The target is a DUF3060 domain-containing protein from Luteimonas.

Target sequence: MRRPALRSPAPLTAGLLVAALAACGGPADDAPIAADNATSPATPGTLRDPASGAPCAGRDVHVTRDAFRIVLDGACGAVLVTASRGAINVDHATSLRVAGDHVTVLNRRVGDVEVTGSDNTLNLTEAGEVRIGGDRNTVLARNVTSVEFEGAGNTVDPSNAPDVHDDGRDNRVL

Starting minibinder sequence: MKIKKYILRVYNKEGKLLFEMIIKGRNKKDALEQEKKKGGIEEALKAGYIDYKDITIIIEEEK

A model of the two together, with the target as the first chain:
Amino acid sequence: MRRPALRSPAPLTAGLLVAALAACGGPADDAPIAADNATSPATPGTLRDPASGAPCAGRDVHVTRDAFRIVLDGACGAVLVTASRGAINVDHATSLRVAGDHVTVLNRRVGDVEVTGSDNTLNLTEAGEVRIGGDRNTVLARNVTSVEFEGAGNTVDPSNAPDVHDDGRDNRVL
Amino acid sequence: MKIKKYILRVYNKEGKLLFEMIIKGRNKKDALEQEKKKGGIEEALKAGYIDYKDITIIIEEEK
């Protein structure tokens, strides 16, 4: 019994470290060779155009296909909607940006919100700072910390009294 | 006639909250009717692939 203890660590080269394998989520299945270096963090990628019902699990979301209808489960990171003519329902998001047009958003709790598109309707229960650079957008909310307008013809209807800064025109806070 | 805000909450058969939204109207019935005309509830259900007969809707006055 010659010392197993002593044969110690040689195998530590185990560096092969599973890590690379399991945790990462697969740098890309079939990635070509080196790619990625990305020494990558095991961060999952952004959810692009996810199926409705998908769990966010803290990931960022990018919606790019018009005419979308998506419900996301759980807490999301940054949600970016560049698509138009659709509806998205998010329970929690760290932030929300809507650059498309004719989008309807339901979001129960969000941090900062930016709307650069037009003709969008956002129904929010809790929101932090809301910036509206587009036109003819409508925001309904229970609580909003602050509102900043740069566009025109927008309406924000909060149930509290947020701070308001209006560099646009024809905007209203009801 | 004063318009009030209400919170509409939609639950599935297991009691999980599916979504909530702010609706406006002169009373709960009026607010629900106006929102139905806009189609917002139907759009949210379609996005989740949920049938109207599989949900419970509760409306409370927003404080």

All structures and binding changes here are computational predictions, not measurements.

Imagine a binder that differs from the starting design only by A44F. How would its affinity for the target compare?

Result: Predicted affinity is much higher. In the binder's second helix, Ala44 only grazes target Leu106, whereas Phe44 lies against Ala87, Ile88, Asn89, Thr104 and Leu106. The ring probably covers a patch of target strands that a methyl group leaves exposed. Binder Leu18 also gains a backbone hydrogen bond to target Asn89, while binder Tyr49 loses contact with target Ser52. A44F is carried forward.

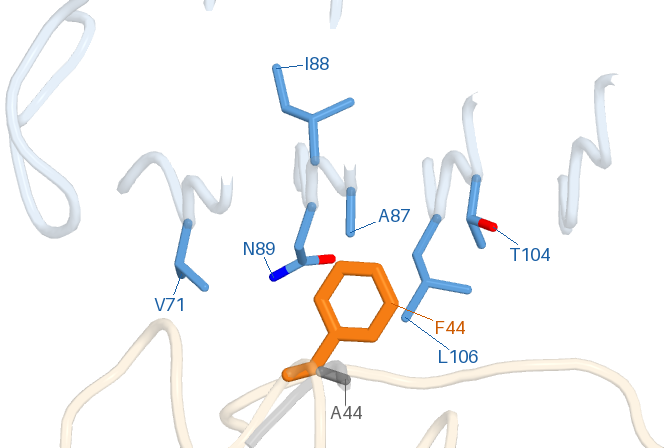
A44F, with the old side chain gray, the new one orange, and target Val71, Ala87, Ile88, Asn89, Thr104 and Leu106 blue. Throughout, dashed lines are the polar contacts of just the one model drawn; the text follows the consensus of the predictions, so the two can differ.

Is a variant with I22V, E43K, A47I and E62V a poorer binder than the best design so far?

Result: No, it is predicted to bind better. Binder Ile47 keeps alanine's backbone hydrogen bond to target Ser52 and extends its contact from Arg69 to Ile70 and Val71. Binder Val22 adds target Leu140, Lys43 only brushes the target, and Val62 stays against target Arg142 but loses a hydrogen bond to Ser159. Broader nonpolar contact may explain the gain, though this step isolates no replacement. All four are kept.

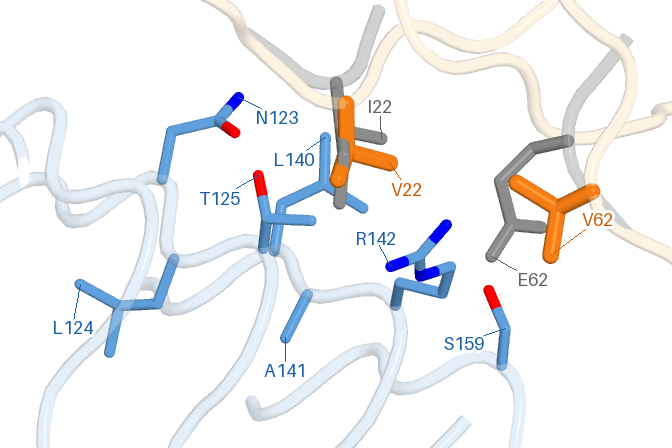
I22V and E62V with target Asn123, Leu140, Ala141, Arg142 and Ser159.

Is binding enhanced by combining I7V, R9K, E20M and K24D?

Result: No, predicted binding is greatly diminished, and no reliable complex emerges. Beforehand, binder Ile7 touches target Arg142, binder Glu20 hydrogen-bonds to target Thr125, and binder Lys24 forms a salt bridge with target Asp157. Among these strand replacements, Met20 would forfeit the hydrogen bond and Asp24 would face a like charge, so either could contribute. None is kept.

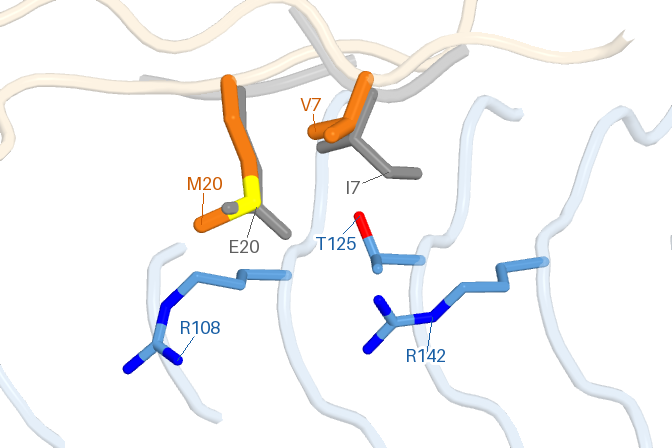
E20M and I7V laid onto the earlier pose, beside target Arg108, Thr125 and Arg142.

Suppose the best design so far takes on R9E, L18Q, F19H and I47T. How would its affinity compare?

Result: Computed affinity is much lower, and the binder's placement becomes uncertain. Binder Phe19, in the second strand, normally rests on target Leu106, and binder Ile47 on target Arg69, Ile70 and Val71. More polar side chains plausibly suit these patches less well, outweighing any benefit from removing binder Arg9's positive charge near target Arg142. The variant is dropped.

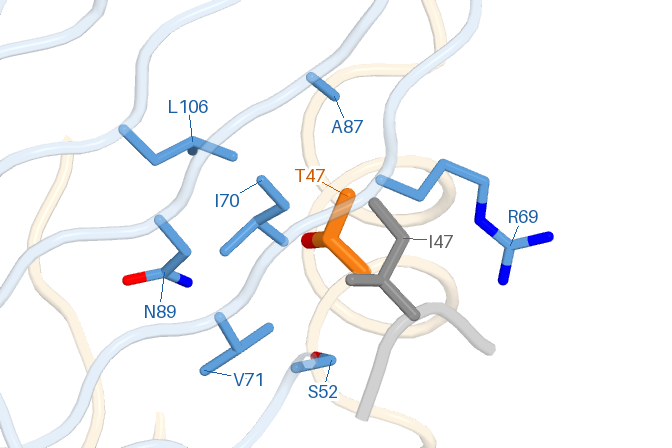
I47T with target Ser52, Arg69, Ile70 and Val71.

Does pairing K16E with F44A make a poorer binder than the best design so far?

Result: Yes, a far poorer one is predicted, with no dependable binding position. Ala44 gives up the ring that helped in the first step, and Glu16 reverses the charge of a binder loop lysine paired with target Asp73. Both may hurt, and neither is retained.

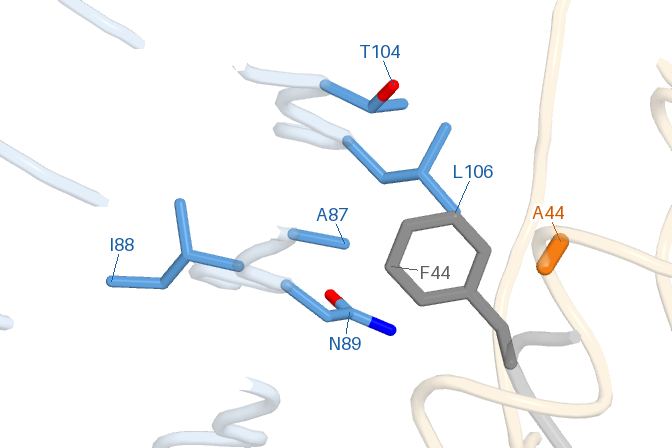
F44A with target Ala87, Ile88, Asn89, Thr104 and Leu106.

Do K5R, K43E, F44I and I47K together enhance binding?

Result: No, modelled binding falls sharply and the complex is unresolved. Binder Lys5, in the first strand, had formed a salt bridge with target Asp157, which arginine could in principle preserve. Likelier culprits are the loss of the binder's Phe44 ring and the positive Lys47 beside target Arg69. The design stays as it was.

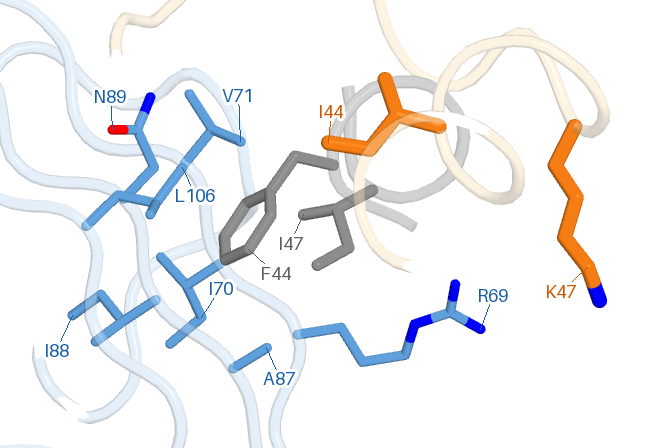
I47K and F44I laid onto the earlier pose, near target Arg69, Val71, Ala87 and Leu106.

Picture the best design so far with just L17E and F19Y added. What happens to its affinity?

Result: It is predicted to be much lower. The binder's loop residue Leu17 hardly reaches target Arg108, while Glu17 forms a salt bridge with it. Binder Tyr19 meets target Leu106 as phenylalanine did, and binder Phe44 loses target Ile88. These contacts do not readily explain so large a drop, although burying the tyrosine hydroxyl could be costly. Both replacements are discarded.

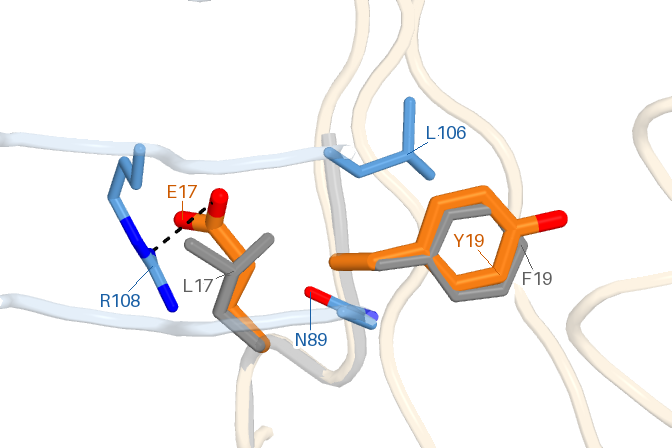
F19Y and L17E, with the old binder laid onto the new pose, near target Asn89, Leu106 and Arg108.

Is the variant with R9Y, E20W, F44L and I47W a poorer binder than the best design so far?

Result: Yes, it is expected to be far poorer, and it cannot be placed reliably. Bulky tryptophans replace binder Glu20, beside target Arg108 and Thr125, and binder Ile47, beside target Val71, while Leu44 lacks the flat ring. Crowding and lost contacts could both contribute. Nothing is carried forward.

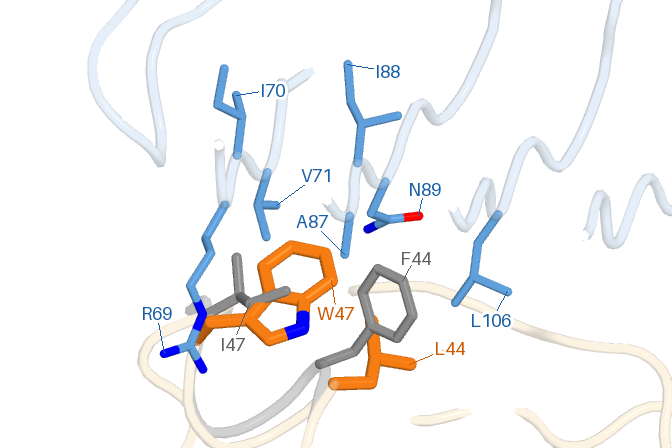
I47W and F44L laid onto the earlier pose, near target Arg69, Val71, Asn89 and Leu106.

Is binding enhanced by M21W alone?

Result: No, it is greatly diminished in the prediction, which finds no convincing bound arrangement. Binder Met21, in the second strand, shares target Leu106 with binder Phe19 and Phe44. A rigid indole is probably too large for a space that flexible methionine fits. Met21 stays.

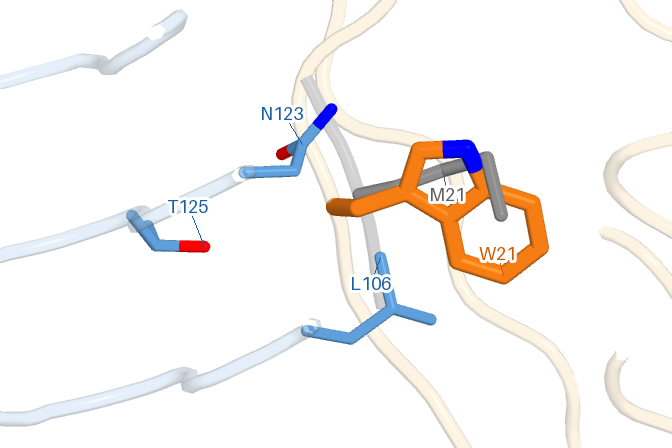
M21W laid onto the earlier pose, with target Leu106, Asn123 and Thr125.

Imagine changing the best design so far only by E20N and F44Y. How would its affinity compare?

Result: Predicted affinity is much lower, with no trustworthy complex. Binder Asn20 is shorter than glutamate and offers no charge to target Arg108, while binder Tyr44 brings a hydroxyl into the patch around target Ala87 and Leu106. Either could be responsible, and both are set aside.

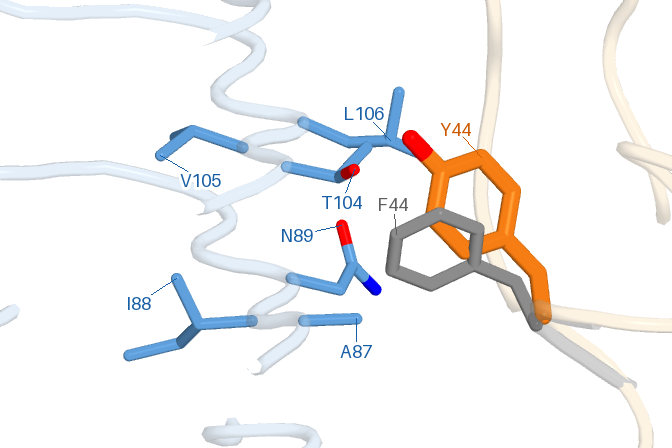
F44Y laid onto the earlier pose, with target Ala87, Asn89, Thr104 and Leu106.

Is the K16L variant a poorer binder than the best design so far?

Result: Yes, it is computed to be far poorer, and its position on the target is unclear. Leucine cannot form the salt bridge from binder Lys16 to target Asp73. That pairing seems important, consistent with the earlier loss involving K16E. Lys16 remains.

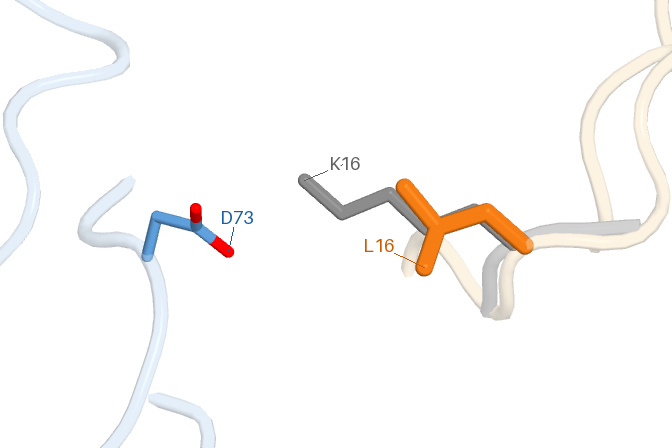
K16L laid onto the earlier pose, beside target Asp73.

Does K16H together with I47V enhance binding?

Result: No, predicted binding drops steeply, leaving no well-defined complex. Binder His16 is shorter than lysine and mostly neutral, so it probably pairs poorly with target Asp73. Binder Val47 also offers less surface to target Arg69, Ile70 and Val71, but its share of the loss is unknown. Neither is adopted.

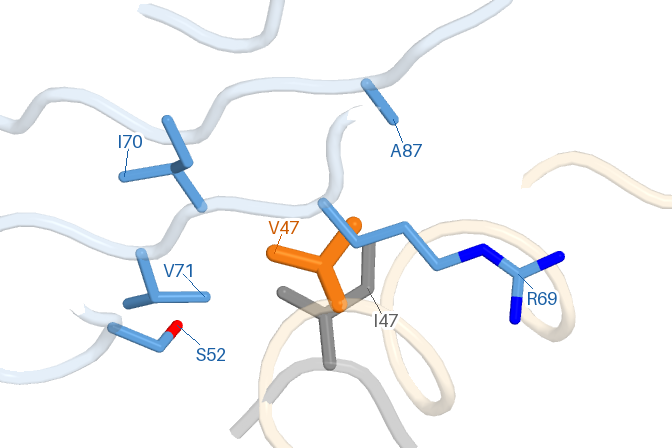
I47V with target Ser52, Arg69, Ile70, Val71 and Ala87.

Suppose E20A is the only change to the best design so far. How would affinity compare?

Result: Modelled affinity is much lower, and the binding geometry is uncertain. Binder Glu20 lies against target Arg108 and Thr125 and hydrogen-bonds to the latter. Alanine lacks its reach, polarity and charge, and the earlier replacements here also removed the carboxylate, suggesting that this group matters. Glu20 is retained.

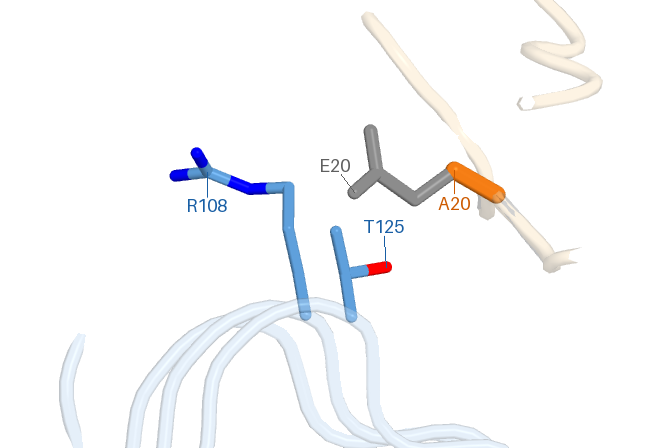
E20A laid onto the earlier pose, with target Arg108 and Thr125.

Do E20P and F44L make a poorer binder than the best design so far?

Result: Yes, the prediction is far poorer binding, without a credible placement. Proline removes the binder's carboxylate near target Thr125 and may distort the second strand, while leucine probably covers less of the target's Ala87 and Leu106 patch than phenylalanine. The pair is dropped.

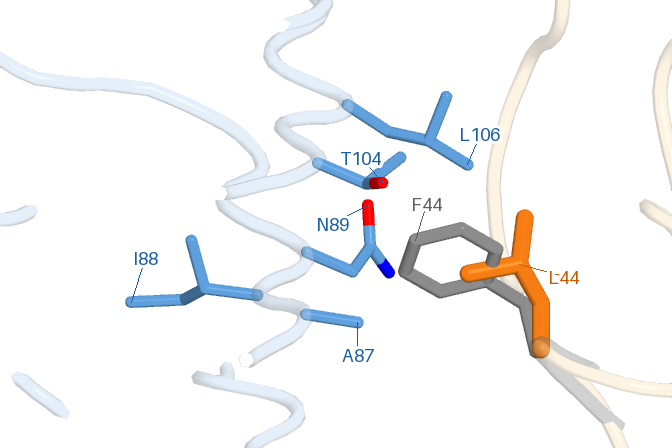
F44L laid onto the earlier pose, with target Ala87, Ile88, Asn89, Thr104 and Leu106.

Is binding enhanced by V62E?

Result: No, predicted binding is greatly diminished. Near the binder's C-terminus, Glu62 touches target Arg142 as valine does and regains the hydrogen bond to target Ser159. The contacts do not explain the loss, but they show that an extra hydrogen bond is no guarantee of improvement. Val62 stays.

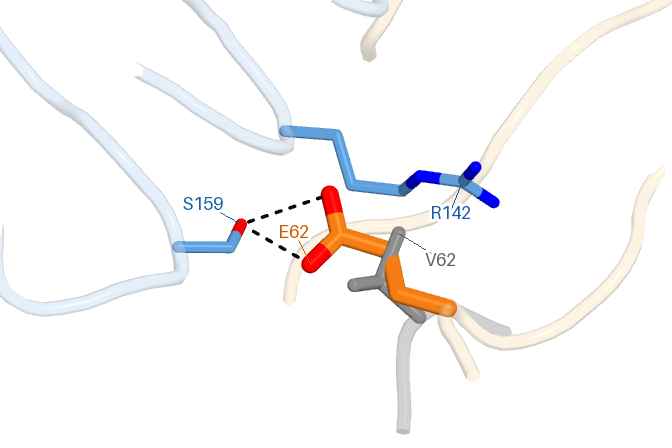
V62E with target Arg142 and Ser159.

Imagine adding E14K and G40L to the best design so far. How would its affinity compare?

Result: Predicted affinity is higher. Binder loop position 14 makes no lasting target contact with either side chain. In the second helix, Gly40 has none either, and Leu40 only skims target Thr104. The contacts explain little, though leucine may steady the helix or lysine may improve the charge balance. Both are kept.

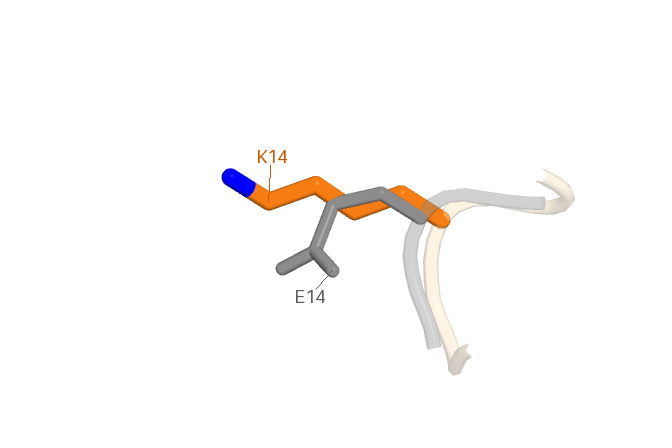
E14K, with no target residue near enough to draw.

The best design overall carries E14K, I22V, G40L, E43K, A44F, A47I and E62V. It is predicted to bind far better than the start, through a confidently modelled interface.

Final sequence: MKIKKYILRVYNKKGKLLFEMVIKGRNKKDALEQEKKKGLIEKFLKIGYIDYKDITIIIEEVK

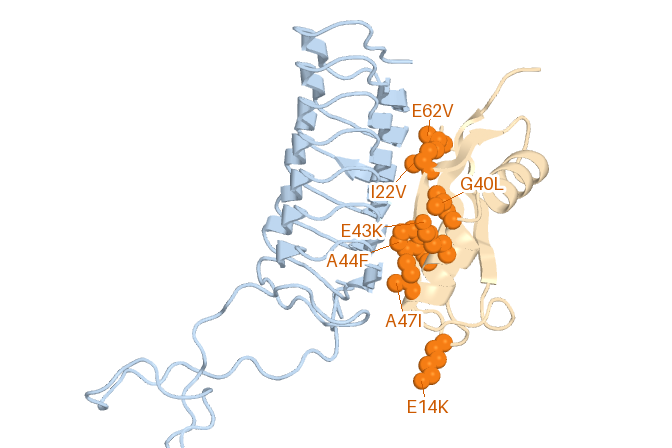
The final complex, with the target pale blue, the binder pale orange and side chains that differ from the start as orange spheres.

Against this target, the predictions favor phenylalanine at binder position 44, covering target Ala87, Ile88, Asn89, Thr104 and Leu106, with nonpolar Phe19 and flexible Met21 of the binder also meeting Leu106. Binder Leu18 and Val22 supply backbone hydrogen bonds to target Asn89 and Asn123. Valine is preferred to glutamate at binder position 62, beside target Arg142, and binder Ile47 appears to suit target Arg69 through Val71, though it is never tested alone.

Around this core, the favored designs keep binder Lys16 at target Asp73, binder Glu20 at target Arg108 and Thr125, and binder Lys5 and Lys24 at target Asp157, with the clearest evidence for positions 16 and 20. The predictions argue against removing those charges, putting tryptophan at position 21, or giving up the phenyl ring at position 44.